Substitutions in a nanobody modelled against the adapter protein ClpS

The site on ClpS, the ATP-dependent Clp protease adapter from Candidatus Pelagibacterales, poses a problem of mixed chemistry. It is largely helical, and its exposed leucine and methionine side chains lie among acidic and basic ones. A binder has to cover the nonpolar patches while giving the charged groups beside them either a partner or access to water. The structures and outcomes described here all come from a structural model, so they are plausible predictions that no experiment has checked.

Target sequence: MNNSFRFETNFNNPILYEVIFLNDQVTTIEFIIRVLKHIFNKEHKHALKLTRKIHEEGYGVVGSYIYEIAGQKELETSLMARDENFPLRVVIKIK

Starting nanobody sequence: QVQLQESGGGLVQAGGSLRLSCAASAAISSFYIMGWYRQAPGKERAAAAAATRGGNTDAADSVKGRFTISRDNAKNTVYLQMNSLKPEDTAVYYCAALRSSRGGYRYWGQGTQVTVSS

Computed backbone of the complex, before any changes:
């Protein structure tokens, strides 16, 4: 339905943006896993691995997407965090 | 299956206002997130505004201060109030909903055209 039929609209590699979670002392592991599964469609085992990386390294890249999709995921994640009063920071950087 | 039906699109002059509605079928009772996403000609679909089940809302920077999303859970309806419309807001506007019980499954409406003339 929202899928348009794509012709040859772009011959170049699309510019990708990394969505990055920054660790903090308040956001729970359970919340991060839930976001990774629901917003980023990660399988449970992958979500666990990413969550551990974020906590151990202070940040983690949770996905790479075109600008519009990275922005969507950042907006939705930040809303979920606010809903539960978590200070999770989500940043987007060009890959 | 959840069906989402947008309405309220149309032609409006720059500086004008429109209110979009998204009615959800009677098969739903709550969504984790509902939002409005738009696709301008030749561009990818992007988030415009979203609201959580808990009542928090946000909007993309390009429309902040101009677009306001609201939910009416009793009517299973989400609204997008669009003020101070600009020609660059011309797009097909899609309603989407993320269901909490389906592991992040997202339902999409068919879209409603908004055209802003200069």
């Amino acid at each position: 339905m929202n899928n348009s039929f794509r012709f040859e609209t772009n011959f170049n590699n699309p510019i990708l943006y990394e969505v990055i979670f920054l660790n903090d002392q308040v956001t729970t592991i359970e919340f991060i896993i839930r976001v990774l599964k629901h917003i980023f469609n990660k399988e449970h085992k992958h979500a666990l691995k990413l969550t551990r990386k974020i906590h151990e390294e202070g940040y983690g890249v949770v996905g790479s997407y075109i600008y519009e999709i990275a922005g969507q995921k950042e907006l939705e994640t930040s809303l979920m965090a606010r809903d539960e009063n978590f200070p999770l920071r989500v940043v987007i950087k060009i890959k | 299956q959840v069906q989402l039906q947008e309405s309220g699109g149309g032609l409006v002059q720059a500086g004008g206002s429109l209110r979009l509605s998204c009615a959800a079928s009677a098969a739903i009772s709550s969504f984790y997130i509902m939002g409005w996403y738009r696709q301008a000609p030749g561009k990818e679909r992007a988030a415009a505004a979203a609201a959580t089940r808990g009542g928090n809302t946000d909007a993309a920077d390009s429309v902040k201060g101009r677009f306001t999303i609201s939910r009416d859970n009793a009517k299973n309806t989400v609204y997008l109030q669009m003020n101070s419309l600009k020609p660059e807001d011309t797009a097909v506007y899609y309603c989407a909903a993320l269901r909490s019980s389906r592991g992040g499954y997202r339902y999409w409406g068919q879209g409603t055209q908004v055209t802003v003339s200069s």

Residues are numbered sequentially along each chain, without an antibody numbering scheme. In the starting design, CDR1 residues Y32 and I33 lie against target M80, with Y32 also reaching R34 and H38, and I33 reaching E76. CDR2 covers target L79 and R82 and makes hydrogen bonds to D83 through T52, G54 and N56. Framework residues meet target I66, E68 and Q72, while target E76 takes a hydrogen bond from framework Y37 and a salt bridge from R106 in CDR3. Each mutant carries one substitution in the nanobody and is compared with the parent, meaning the best design up to that point, initially the starting sequence.

D58M, in CDR2, comes out behind in the prediction. The aspartate rests against target L79, and the methionine keeps that contact and extends to S78. Elsewhere, binder I33 trades target M80 for L79, and binder G54 loses its backbone hydrogen bond to D83 as Y32 gains a bond to that residue. Methionine is a natural neighbour for leucine, but the rearrangement around it may cost more than the added contact returns.

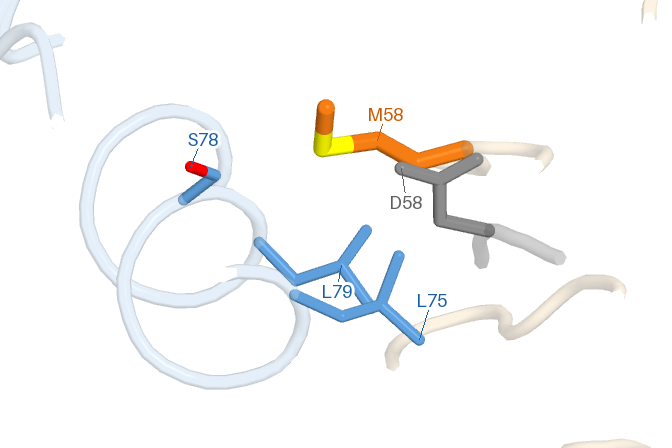
D58M with target L75, S78 and L79, showing the old side chain in gray, the new one in orange and the target's residues in blue. Dashes in these pictures mark polar contacts in a single prediction; the text follows the consensus of the predictions, so the two can differ.

With I33Y, in CDR1, predicted binding is far weaker. The isoleucine lies against target E76 and M80, whereas the tyrosine mutant cannot be placed reliably on the target. A long aromatic side chain probably does not fit the space that the branched aliphatic one occupies.

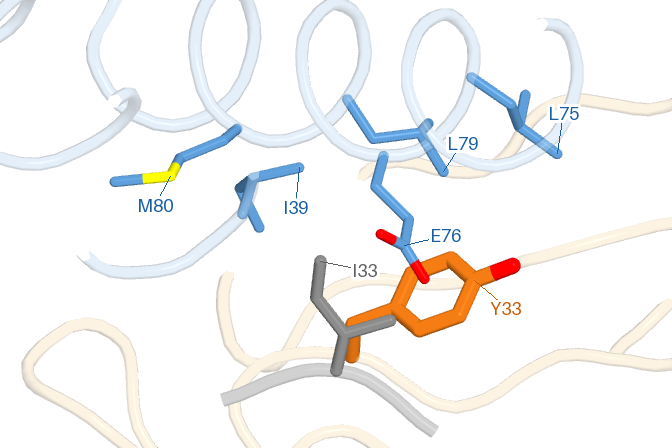
I33Y beside target I39, L75, E76, L79 and M80.

The CDR2 mutant A59L is much less likely to bind, by the model. The alanine only grazes target L75, and with leucine there is no dependable arrangement of the complex. Although two leucines are chemically compatible, the result suggests that there is little room here for a larger group.

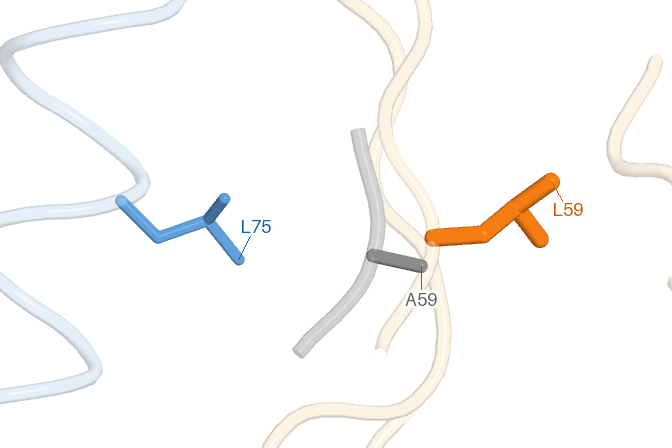
A59L and target L75.

G104N, in CDR3, gives weaker predicted binding. The glycine has only marginal contact with target H38. The asparagine lies against H38 and N41 and hydrogen bonds to both, as well as to the backbone of K37 and H38. These gains do not explain the outcome. Possibly the loop needs the backbone freedom of glycine, and exposed hydrogen bonds add little because they replace bonds to water.

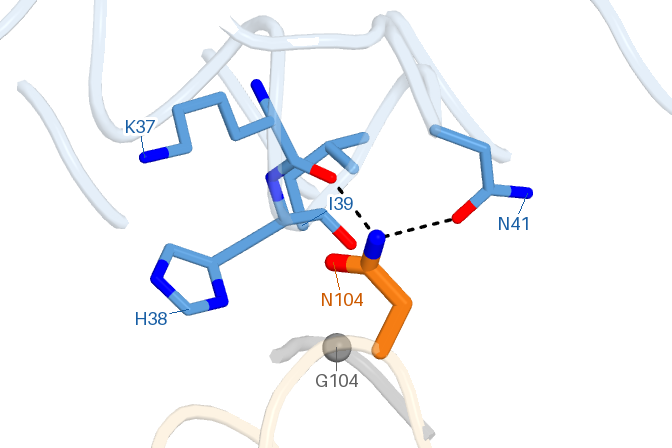
G104N with target K37, H38, I39 and N41.

G54P, in CDR2, falls far behind the parent in the prediction. The glycine backbone hydrogen bonds to target D83, and the proline mutant finds no convincing position on the target. Proline has no amide hydrogen to offer a carboxylate and also restricts the backbone, either of which could disrupt this turn.

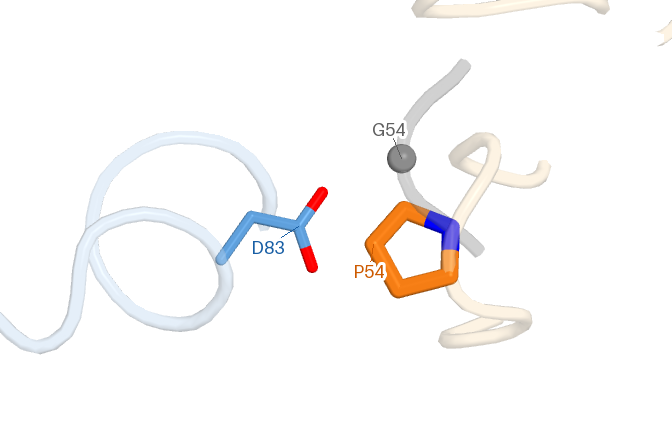
G54P next to target D83.

The model makes G104I less likely to bind than the parent. Isoleucine turns the glycine's faint contact with target H38 into a fuller one, but binder N56 loses its hydrogen bond to D83. Since a polar and a nonpolar replacement both do worse despite touching more of the target, the likely asset at this CDR3 position is glycine's small size or flexibility.

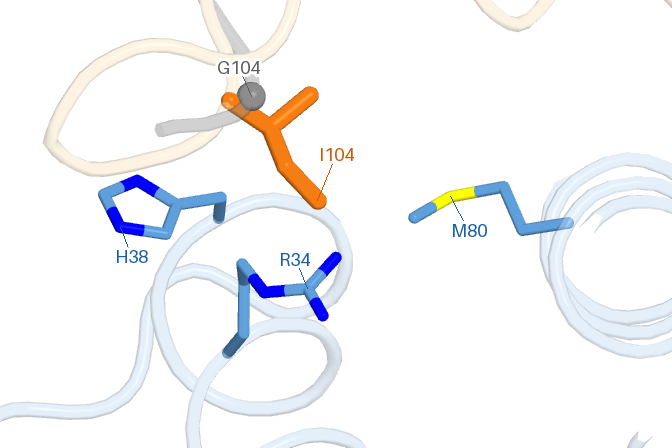
G104I with target R34, H38 and M80, the old binder laid onto the new pose.

Predicted binding is much weaker for A59E. In place of the alanine's light touch on target L75, the model offers no trustworthy complex. A carboxylate is a poor partner for leucine, but the similar result with the uncharged A59L points to size as the shared difficulty.

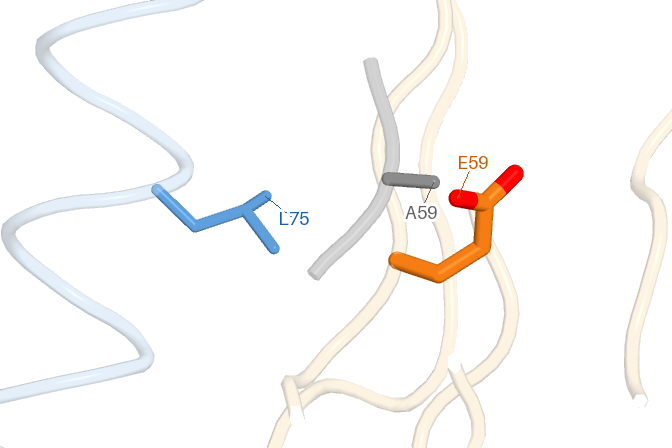
A59E and target L75.

I33V also comes out far behind in the prediction. Valine is only a methylene group shorter than the isoleucine that meets target E76 and M80, yet the mutant has no well-defined placement. Taken with I33Y, this suggests that the position needs a close match in length and shape.

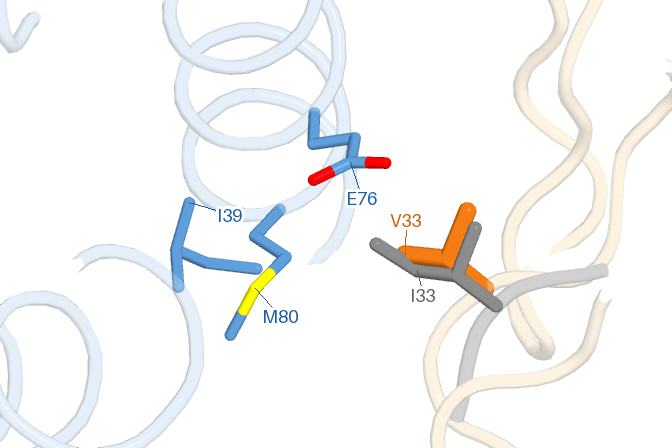
I33V beside target I39, E76 and M80.

For T57S, in CDR2, predicted binding is weaker. The threonine just brushes target L79 and R82. The serine mutant gains a backbone hydrogen bond to R82, and binder S100 gains one to H38, so the contacts do not account for the decline. The branched threonine may be better at keeping its strand in shape. The starting design remains the parent.

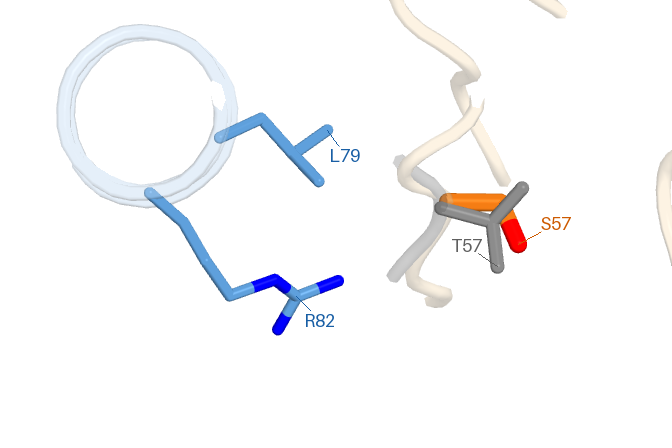
T57S with target L79 and R82.

A51I, in CDR2, comes out ahead in the prediction. The alanine is at the fringe of target L79, and the isoleucine makes no persistent contact with the target at all. Any benefit is therefore probably indirect, perhaps because the larger side chain fills space within the nanobody and steadies CDR2. The mutant becomes the parent, and I51 is carried forward.

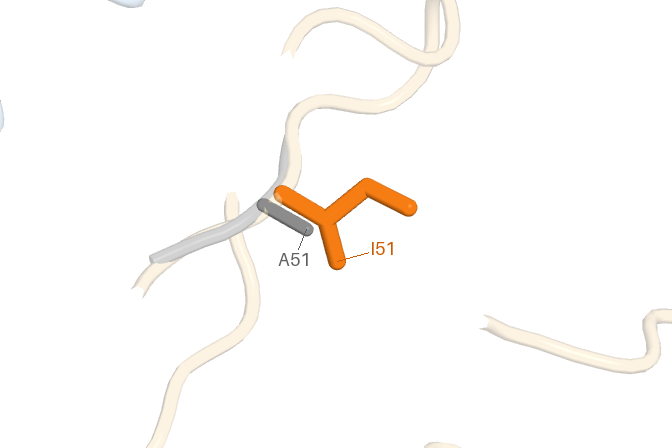
A51I, with no target residue close enough to be drawn.

On this parent, L98F in CDR3 is far less likely to bind, by the model. The leucine skims target H38 and I39. Phenylalanine settles against I39, but binder Y32 loses its contact with H38. The rigid ring may crowd its neighbours, although these modest changes do not fully explain so large an effect.

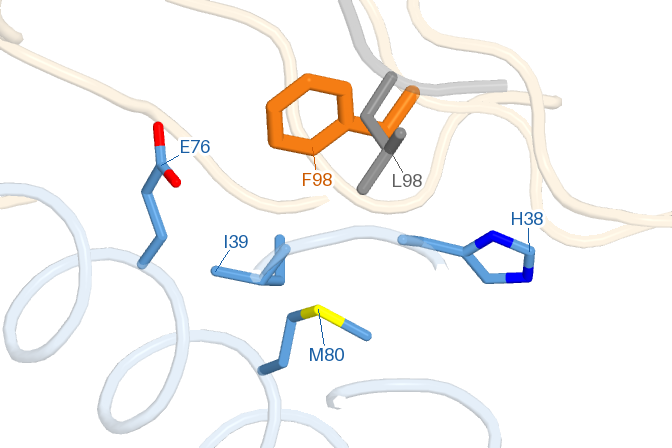
L98F among target H38, I39, E76 and M80.

N56D, in CDR2, makes predicted binding far weaker. The asparagine lies along target R82 and hydrogen bonds to D83, while the aspartate mutant yields no credible complex. The two side chains are almost the same shape, but aspartate replaces a hydrogen bond donor with a negative charge. Repulsion from D83 plausibly outweighs any attraction to R82.

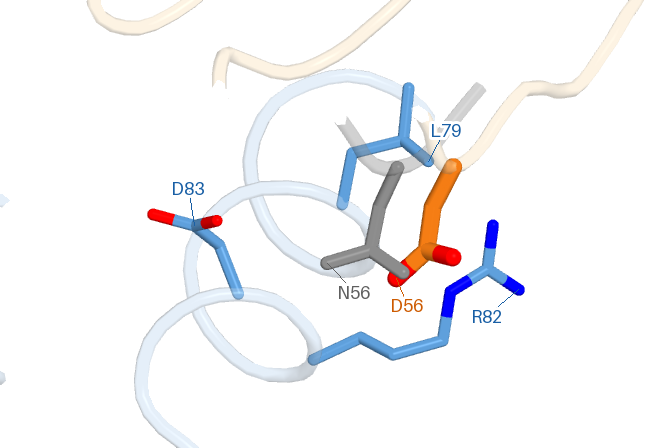
N56D with target L79, R82 and D83.

Predicted binding is stronger with Y32E, in CDR1. In the parent the tyrosine spans target R34, H38 and M80, whereas the glutamate retains only a glancing contact with M80. Framework A47 meanwhile gains a backbone hydrogen bond to target Q72. Removing the ring may let the nanobody seat better, and an acid should suit the neighbourhood of R34, though no salt bridge appears in this mutant. E32 joins I51 in the new parent.

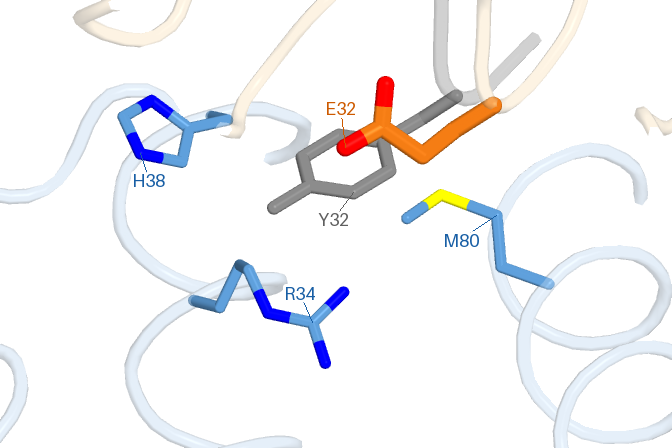
Y32E with target R34, H38 and M80.

A50Q, in CDR2, lands far behind in the prediction. The alanine sits just within reach of target L75 and L79, and with glutamine the model cannot settle on a complex. A long polar side chain probably has neither room nor a good partner beside these leucines, so A50 stays.

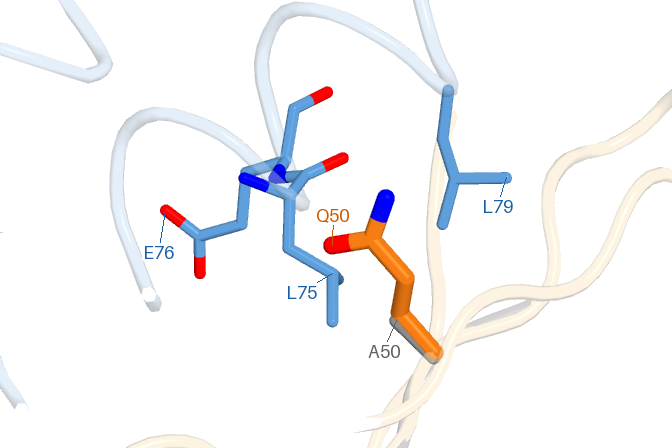
A50Q with target L75, E76 and L79, the mutant laid onto the earlier design's pose.

The CDR2 mutant T52S is more likely to bind, by the model. The threonine lies against target L79 and D83 and hydrogen bonds to D83. Serine keeps the bond and the L79 contact but no longer presses against D83, and binder R53 gains a backbone hydrogen bond to that aspartate. Dropping the methyl group seems to let the loop close around the carboxylate. S52 is carried into the parent with I51 and E32.

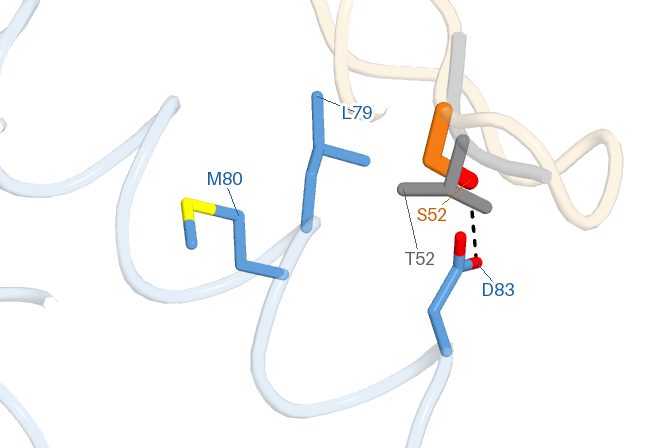
T52S beside target L79, M80 and D83.

D58W gives weaker predicted binding than this parent. The aspartate contacts target L75 and L79 but lies near the like charge of E74. Tryptophan removes that charge and keeps both leucine contacts, yet the nanobody shifts. Binder R45 gains contact and a salt bridge with target E68, and L98 meets E76, while the hydrogen bond from Y37 to E76 is lost, along with the contacts of E44 with I66 and A46 with E68. As with methionine, a bulkier nonpolar residue here appears to disturb the rest of the interface.

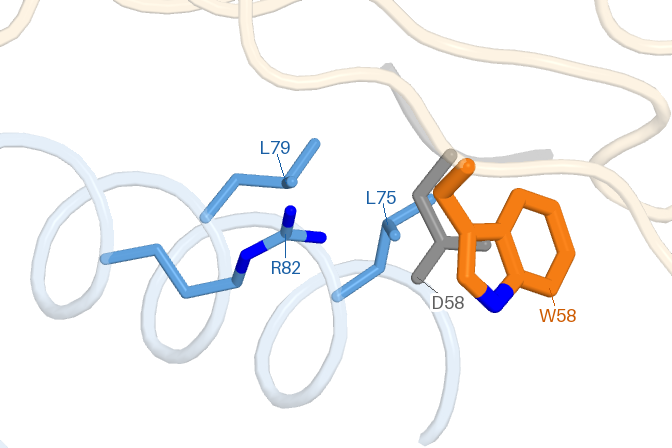
D58W with target L75, L79 and R82.

The best design overall combines Y32E, A51I and T52S. It comes out far ahead of the starting nanobody in the prediction, and its interface is modelled with confidence.

Final nanobody sequence: QVQLQESGGGLVQAGGSLRLSCAASAAISSFEIMGWYRQAPGKERAAAAAISRGGNTDAADSVKGRFTISRDNAKNTVYLQMNSLKPEDTAVYYCAALRSSRGGYRYWGQGTQVTVSS

In this complex binder E32 does form a salt bridge with target R34. The backbones of binder T57 and S100 hydrogen bond to target R82 and H38, so neither bond requires T57S. At the framework edge, K43 meets target F7 and D61 hydrogen bonds to Y67.

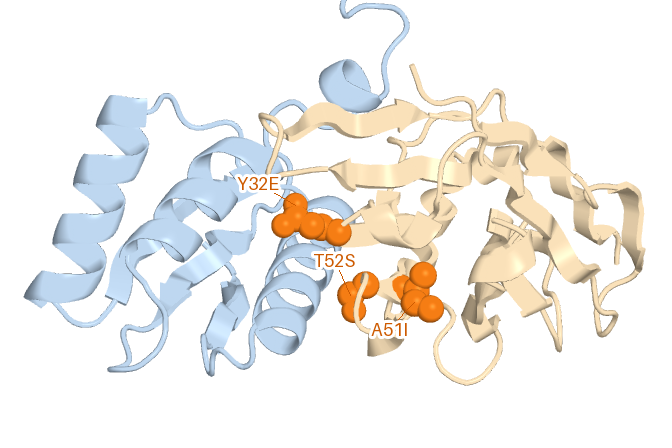
The whole final complex, with the target in pale blue, the binder in pale orange and the side chains that differ from the start as orange spheres.

The predictions favor a binder that surrounds target D83 with hydrogen bond donors: a small hydroxyl side chain at 52, a neutral amide at 56, and the backbone of R53 and G54. They favor isoleucine at 33 against target M80, glutamate at 32 near R34, and isoleucine at 51, probably as internal support. Binder Y37 and R106 pair with target E76, and the framework covers I66, E68 and Q72, although these residues are not themselves varied. Near target L75 and L79, the model prefers alanine at 50 and 59, threonine at 57 and aspartate at 58, despite the nearby E74. The changes to avoid are added bulk at 50, 58, 59 or 98, a larger or smaller residue at 33, proline at 54, an acid at 56 and replacement of G104. On this surface, extra contacts alone are a poor guide to stronger predicted binding.